Scientist: The target is an Arc-like DNA binding domain-containing protein from Sulfurimonas sp.: MNRKKIIATVKSQEEEKVPFSLKLPASLKEDIQSLAEKESVSMNSLIVVTLQSLINDDCGNELNKTKSFLVDYRDYLYHQLTGFYPTDPDEAIMKDTMKSKINALNSLLEDDK

The starting antibody Fv is: VH: EVQLVESGGGLVQPGGSLRLSCAASGLTLRYNNMRWVRQAPGKGLEWVSLIYGSGYIEYADSVKGRFIISRHNSKNILYLQMNSLRAEDTAVYFCARDYYIHGLDVWGQGTAVTVSA VL: DIQLTQSPSFLSASVGDRVTITCRASQGVSNELAWYQQKPGRAPKLLIYAANTLQSGVPSRFSGSGSGTVFTLTISSLQPEDFATYYCQQYYYEPITFGQGTKLEIK

Structure prediction before any mutation:
């Protein structure tokens, strides 16, 4: 999640709120209060926007959607290769192309170190 | 570093159940194809199950209907639920990443399962 | 299912020897064959993938060759730490299958 985007969204509140009770670990409550004070927003607004961002996944959802697409495409290519036995040079090139794409997709999906 | 650590093995009677865990670090299970591979005492390696990053699942015929592979994405833990265990399921169970062109490139240390009356 | 047959099943050799292990597939598997080293009580370790490509961190004395149905793993100068069991594995067909293993003993 992008903290800077969350703070900007809090400052543009639009919808009527309804009551809800939440119990937090003491250290988490203190951390949220400190952040809210530092950024000049209410603790309640910070929680609401963070939960809305999680539901909408504005920062992580697009990355997760992209990675999910890359995973699905790689697995599709892998399934296409299962049982694919080239009979001529064009089919051999096609298989090599799919293998190269799988290799590139694995590289793109590798976690940072 | 990339690391896989299996746990949950033990002694169980025939017909019993066990759940194996494989905790992953340095790789994200949601983005990787993962396999369970087993090795009976003094024997070679045998594939057991595969879960694709996409969530698609395959099983060896010998375990189909008895074993259930799954994963918890946020905890980054792979599971193998083993039900209706038989003596022939006795083995060390490894989890491994299937990196296709690059083979099974990361393996856990294994966890031992003994099925005995 | 593709059967992989390794030869020899047991090999005894001296430090410094050149050793060769053969893997034969019941059907052609192109170059989609890997080699693993397993020491007693340990997990397998990938040595070679795509028949002839050395995995990162594997000593250069290990090499692979072959395609189709016959593959070889060669250790050019055997070291004491090479005492292990070696497995070939094909990933051309599902299910993936392993050879029965070759136990290498150091004289």
């Amino acid at each position: 999640m992008n903290r800077k985007k969350i703070i900007a969204t809090v400052k543009s509140q639009e919808e009527e709120k309804v009551p809800f009770s939440l119990k937090l670990p003491a250290s988490l409550k203190e951390d949220i209060q400190s952040l809210a004070e530092k950024e000049s927003v209410s603790m309640n607004s910070l929680i609401v926007v963070t939960l809305q961002s999680l539901i909408n996944d504005d920062c992580g959802n697009e990355l997760n959607k992209t990675k999910s697409f890359l995973v699905d495409y790689r697995d599709y290519l892998y399934h296409q290769l299962t049982g694919f036995y080239p009979t001529d040079p064009d089919e051999a090139i096609m298989k090599d192309t799919m293998k190269s794409k799988i290799n590139a997709l694995n590289s793109l999906l590798e976690d940072d170190k | 570093e990339v690391q896989l650590v299996e746990s949950g093995g033990g002694l169980v009677q025939p017909g019993g159940s066990l759940r194996l865990s494989c905790a992953a670090s340095g790789l994200t299970l949601r983005y990787n194809n993962m396999r369970w591979v087993r090795q009976a005492p003094g024997k070679g390696l045998e594939w057991v199950s595969l879960i694709y990053g996409s969530g698609y699942i395959e099983y060896a015929d010998s375990v189909k209907g008895r074993f259930i592979i799954s994963r918890h994405n946020s905890k980054n833990i792979l599971y193998l639920q083993m039900n209706s265990l038989r003596a022939e399921d006795t083995a060390v169970y490894f989890c491994a990443r299937d990196y296709y062109i690059h083979g099974l490139d990361v393996w856990g240390q294994g966890t031992a399962v003994t099925v005995s009356a | 299912d593709i059967q992989l047959t390794q030869s020899p099943s047991f090999l005894s050799a001296s430090v410094g020897d050149r050793v060769t292990i053969t893997c034969r597939a019941s059907q052609g598997v192109s170059n989609e064959l890997a080699w693993y080293q397993q020491k007693p009580g340990r997990a397998p370790k990938l040595l070679i993938y795509a028949a002839n490509t050395l995995q990162s961190g594997v000593p250069s004395r290990f090499s692979g060759s072959g395609s189709g149905t016959v593959f070889t793993l060669t250790i050019s100068s055997l070291q004491p730490e090479d005492f292990a069991t070696y497995y070939c594995q094909q990933y051309y067909y599902e299910p993936i299958t392993f050879g029965q293993g070759t136990k290498l003993e150091i004289k």

Where do they meet?

Colleague: Along a mostly helical surface. Numbering each chain sequentially, the heavy chain covers target R74, D75, Y78 and residues from K99 to D111, while the light chain reaches target Y78, Y85, K95 and K99. All structures and binding effects here are computed predictions, not laboratory measurements.

Scientist: What does heavy-chain N33D/Y52N do?

Colleague: It ranks far lower than the start, our initial reference. Originally, heavy-chain N33 hydrogen-bonds to target R74, and Y52 rests against target D75, Y78 and H79. The variant cannot be placed reliably, so lost aromatic packing and repulsion from target D75 are only possible explanations.

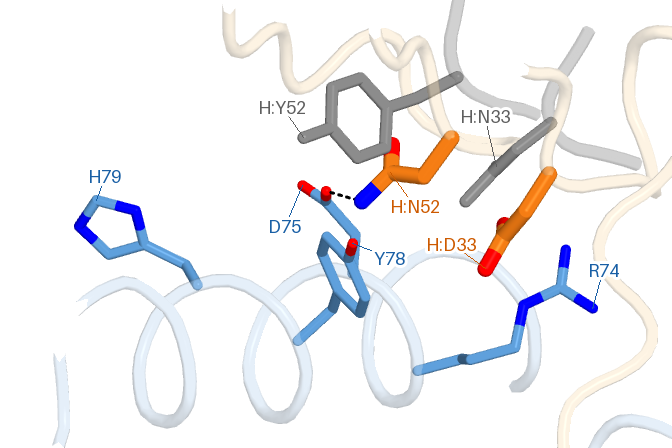
Heavy-chain N33D/Y52N near target R74, D75, Y78 and H79, with old side chains gray, new ones orange and target residues blue. Here and below, any dashes link polar atoms that lie close in one sampled model; the text follows the consensus of the predictions, so the two can differ.

Scientist: And heavy-chain Y100L with light-chain Y92F?

Colleague: The modelled interface improves, making this the reference. The pose shifts: in CDR-H3, leucine keeps target Y78 and I102 but exchanges L81 and K99 for R74. In CDR-L3, phenylalanine lies along target G83, F84 and Y85, with a backbone hydrogen bond to G83. Nonpolar side chains may fit these patches well, though neither mutation is isolated.

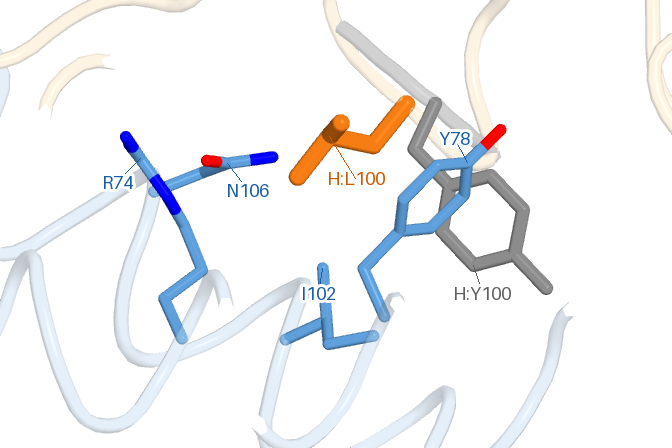
Heavy-chain Y100L near target R74, Y78 and I102, with the old binder overlaid on the new pose.

Scientist: What about heavy-chain N33P/G53F?

Colleague: The modelled interface deteriorates sharply, leaving no dependable structure. In the reference, heavy-chain N33 hydrogen-bonds to target D75, and G53 grazes target V71 and D75. Proline cannot donate that bond, and phenylalanine may lack room.

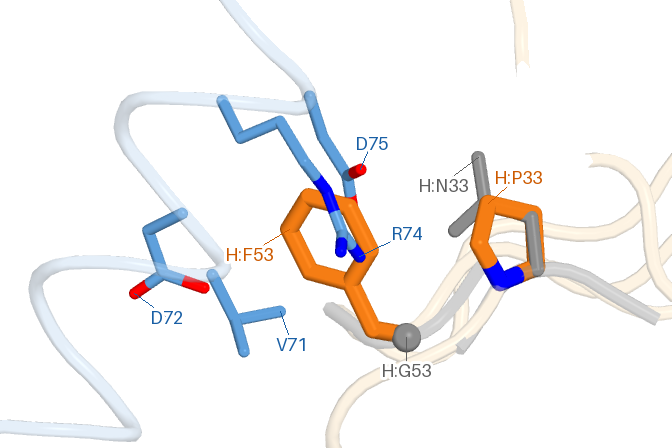
Heavy-chain N33P/G53F overlaid on the earlier pose, near target V71, R74 and D75.

Scientist: How does heavy-chain S54R/G55I fare?

Colleague: It ranks far lower. The CDR-H2 serine holds target D75 through backbone and side-chain hydrogen bonds, while the glycine skims target K5. Larger residues may disrupt this turn, but their placement is uncertain.

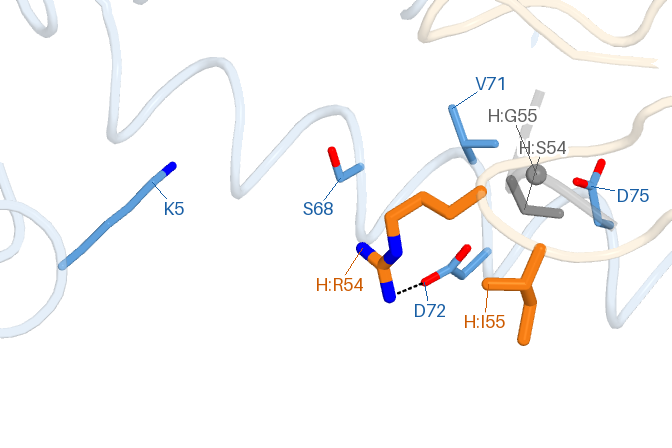
Heavy-chain S54R/G55I near target K5, D72 and D75.

Scientist: And light-chain Y91F/F92D?

Colleague: This trial ranks lower. Light-chain F91 gains a backbone hydrogen bond to target Y78, and D92 a salt bridge to target K95, but position 92 stops packing against the target's G83–Y85 loop. The new polar contacts apparently do not repay that loss.

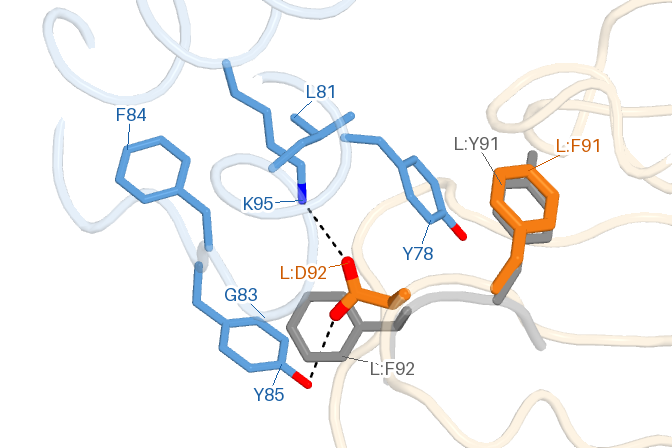
Light-chain Y91F/F92D near target Y78, G83, F84, Y85 and K95.

Scientist: What happens with heavy-chain S54A/L100W?

Colleague: The modelled interface deteriorates. Alanine gives up serine's hydrogen bonds to target D75, and heavy-chain N33 loses its bond there too. Tryptophan touches the same residues as leucine, so the missing bonds are the likelier cause.

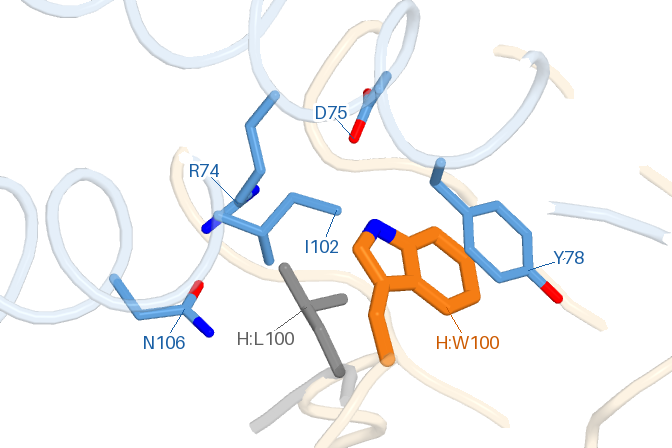
Heavy-chain L100W near target R74, Y78 and I102.

Scientist: Heavy-chain H102Y with light-chain F92H?

Colleague: That ranks lower. Tyrosine adds a hydrogen bond to target N103, and histidine preserves phenylalanine's loop contacts. Elsewhere, heavy-chain L27 and N33 lose bonds to target D111 and D75, respectively. The local contacts alone do not explain the result.

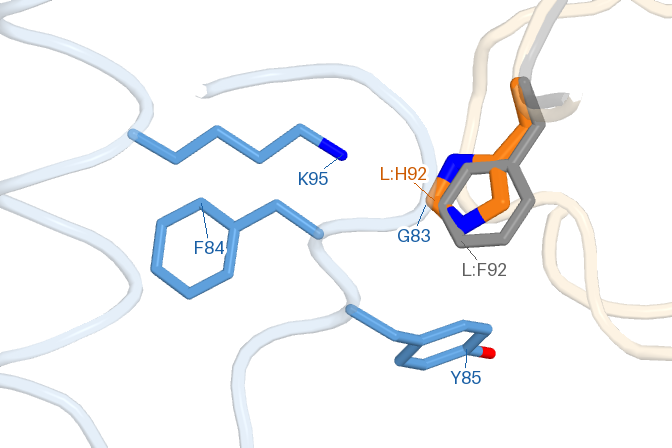
Light-chain F92H near target G83, F84 and Y85.

Scientist: What of heavy-chain S54H with light-chain Y93N?

Colleague: The pair ranks far lower, with no trustworthy arrangement. It removes the serine hydroxyl bonded to target D75 and the ring resting on target G83. Every replacement of heavy-chain S54 accompanies a decline, suggesting that serine matters, although it never changes alone.

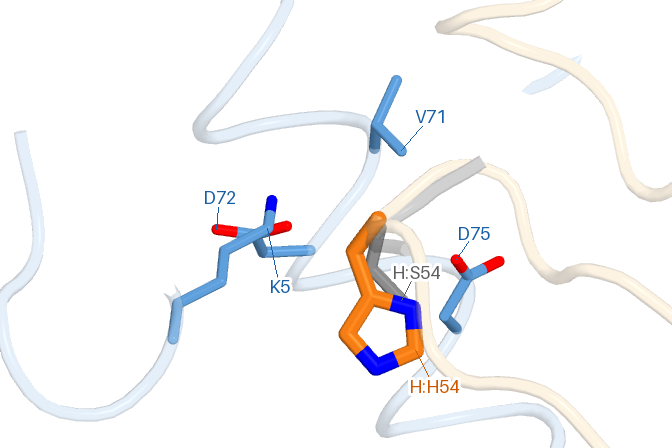
Heavy-chain S54H overlaid on the earlier pose, near target V71, D72 and D75.

Scientist: And heavy-chain I101E with light-chain E94Y?

Colleague: Here the modelled interface deteriorates. The new glutamate forms a salt bridge with target K99 but loses isoleucine's packing against target I102, while the tyrosine merely brushes target T82. Burying nonpolar surface may count for more here than pairing charges.

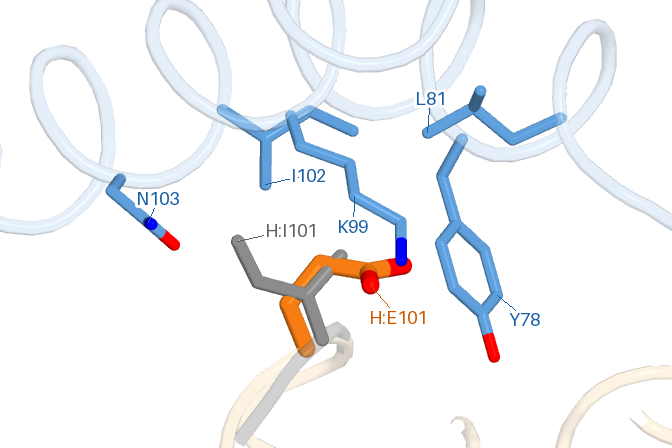
Heavy-chain I101E near target K99 and I102.

Scientist: What does light-chain S30D/E32D do?

Colleague: It ranks higher and becomes the reference. In CDR-L1, D30 replaces a hydrogen bond to target K95 with a salt bridge and packs against target Y85. The shorter light-chain D32 retains the bridges to target K95 and K99. Extra negative charge plausibly suits these lysines.

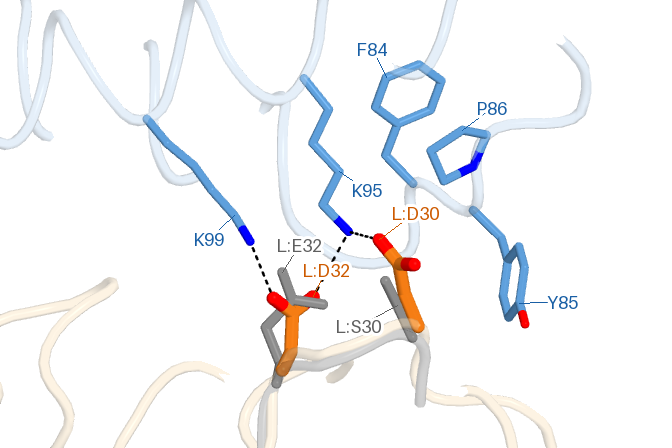
Light-chain S30D/E32D near target Y85, K95 and K99.

Scientist: How about heavy-chain N33G/Y99L?

Colleague: It ranks about level, so the reference stays. Glycine drops the bond to target D75. Leucine trades tyrosine's packing on target N106 and bond to E110 for a backbone bond to N106. Heavy-chain R97 loses its salt bridge to target E110, but a new bond from heavy-chain H102 to target N103 may help compensate.

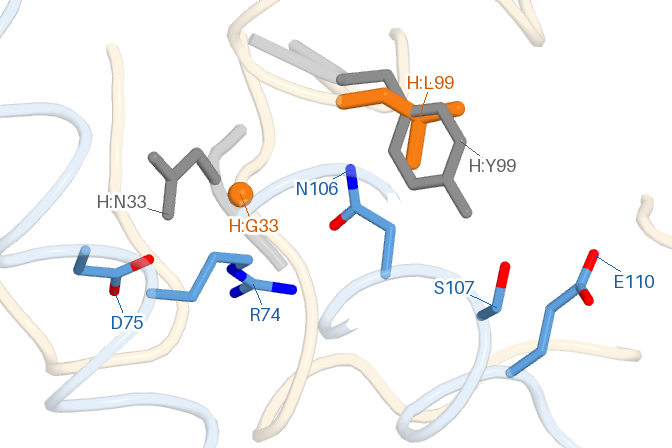
Heavy-chain N33G/Y99L near target R74, D75, N106 and E110.

Scientist: And heavy-chain Y31R/Y99L?

Colleague: The ranking is essentially unchanged. In CDR-H1, arginine keeps tyrosine's contacts with target K67, V71 and R74, but loses L109 and brings positive charge near K67. Leucine again bonds to target N106 through its backbone. The contacts leave unclear why the losses cost so little.

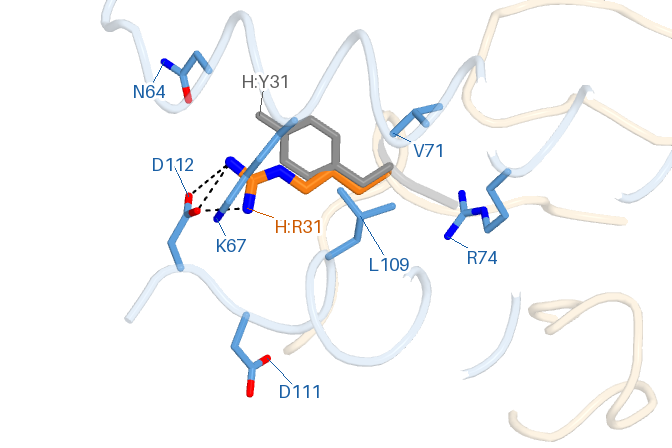
Heavy-chain Y31R near target K67, V71, R74 and L109.

Scientist: Heavy-chain Y99F with light-chain D30S?

Colleague: The modelled interface deteriorates. Phenylalanine lacks the hydroxyl that bonds to target E110, and serine reduces the salt bridge with target K95 to a hydrogen bond. Since the heavy-chain Y99L variants tolerate losing that hydroxyl, the missing charge seems more likely responsible.

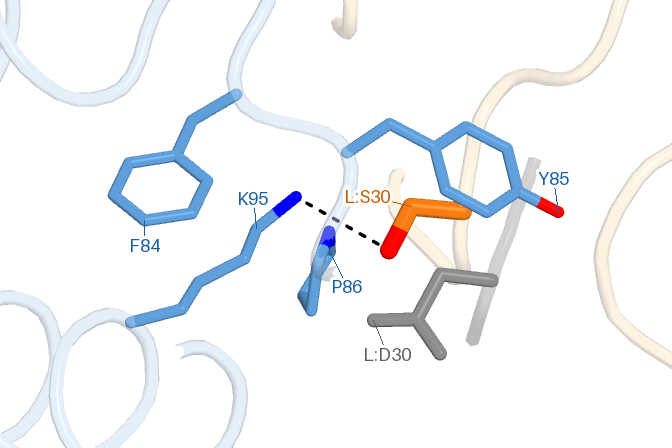
Light-chain D30S near target Y85 and K95.

Scientist: What about heavy-chain Y52W with light-chain Y91V?

Colleague: It ranks about the same. Tryptophan extends the packing from target D75 to Y78 and H79, while light-chain position 91 remains peripheral. Heavy-chain I101 loses its packing against target I102, perhaps offsetting the gain.

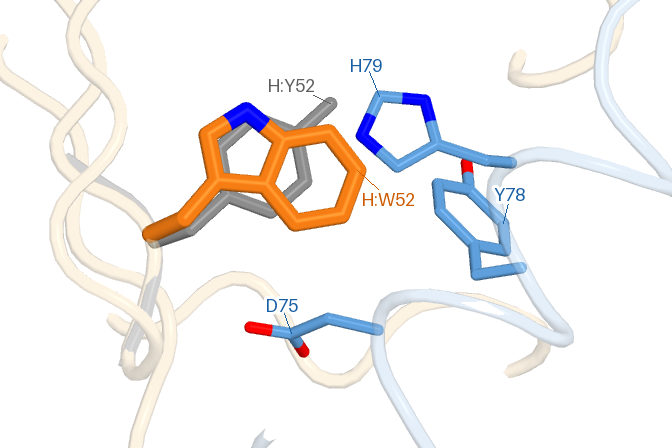
Heavy-chain Y52W near target D75, Y78 and H79, with the old binder overlaid on the new pose.

Scientist: And heavy-chain N33Y/R97Y?

Colleague: The modelled interface improves, giving a new reference. Heavy-chain Y33 keeps the hydrogen bond to target D75 and adds packing against target R74 and Y78. Heavy-chain Y97 lies against target E110 in place of the salt bridge, and heavy-chain N32 gains bonds to target R74 and the L109 backbone. Tyrosine's combination of ring and hydroxyl may help, though either mutation could be responsible.

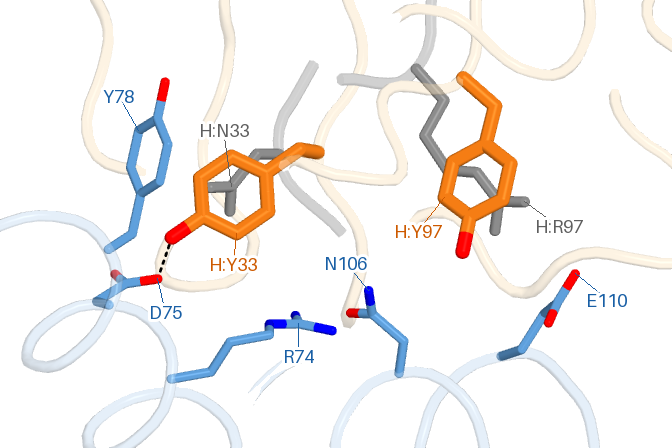
Heavy-chain N33Y/R97Y near target R74, D75, Y78 and E110.

Scientist: How does heavy-chain R30S/I101L fare?

Colleague: It ranks lower. Serine loses arginine's faint contact with target N64, and leucine exchanges target N103 for L81 while keeping K99 and I102. Heavy-chain N32 loses its new bonds and Y31 its packing on target L109, so a disturbed CDR-H1 may contribute.

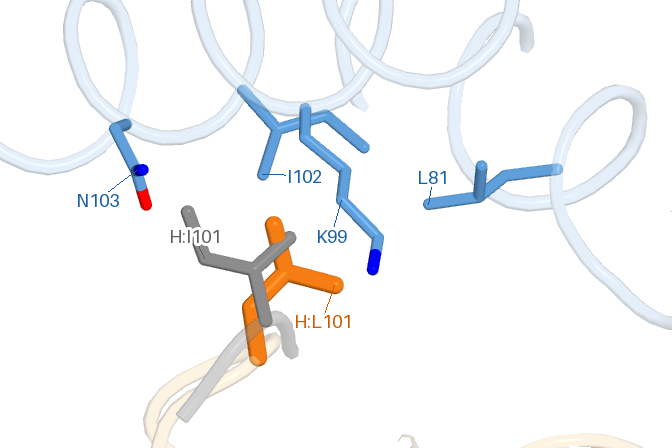
Heavy-chain I101L near target L81, K99, I102 and N103.

Scientist: And light-chain V29I/N52S?

Colleague: The modelled interface holds steady. Before and after, position 29 only grazes target Y85 and position 52 makes no lasting contact, which probably explains the indifference.

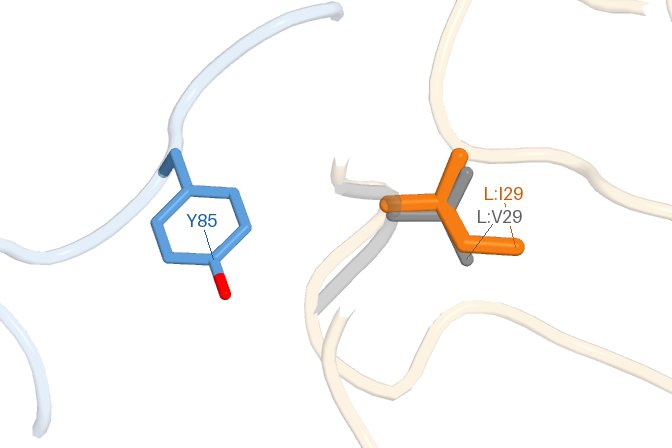
Light-chain V29I near target Y85.

Scientist: Which design is best overall?

Colleague: The one carrying heavy-chain N33Y/R97Y/Y100L and light-chain S30D/E32D/Y92F. It ranks far higher than the start, with a confidently predicted interface: VH: EVQLVESGGGLVQPGGSLRLSCAASGLTLRYNYMRWVRQAPGKGLEWVSLIYGSGYIEYADSVKGRFIISRHNSKNILYLQMNSLRAEDTAVYFCAYDYLIHGLDVWGQGTAVTVSA VL: DIQLTQSPSFLSASVGDRVTITCRASQGVDNDLAWYQQKPGRAPKLLIYAANTLQSGVPSRFSGSGSGTVFTLTISSLQPEDFATYYCQQYFYEPITFGQGTKLEIK

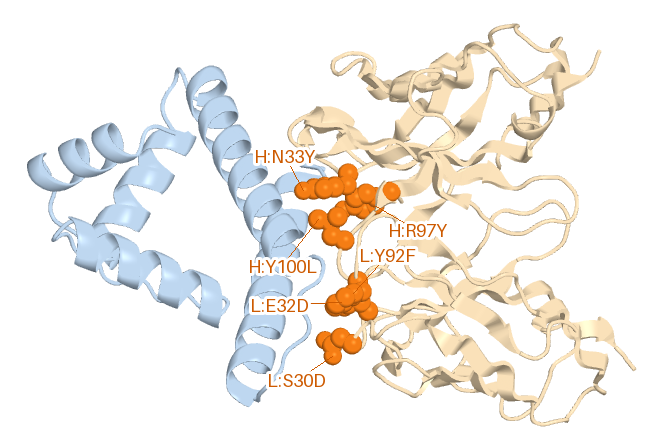
The final complex, with the target pale blue, the binder pale orange and side chains differing from the start as orange spheres.

Scientist: So what does this target want from a binder?

Colleague: Because mutations come in pairs, individual preferences are inferred. Around target R74, D75 and Y78, the predictions favor heavy-chain tyrosine at 33, an aromatic at 52 and a small hydrogen-bonding serine at 54. They favor aliphatic heavy-chain L100 and I101 against target I102, with heavy-chain Y97 beside target E110. On the light chain, they favor aspartates at 30 and 32 facing target K95 and K99, and phenylalanine at 92 along the target's G83–Y85 loop.

Heavy-chain positions 31 and 99 appear more tolerant. The predictions discourage bulk at heavy-chain 53–55, proline or aspartate at heavy-chain 33, and sacrificing nonpolar packing for a salt bridge at heavy-chain 101 or light-chain 92.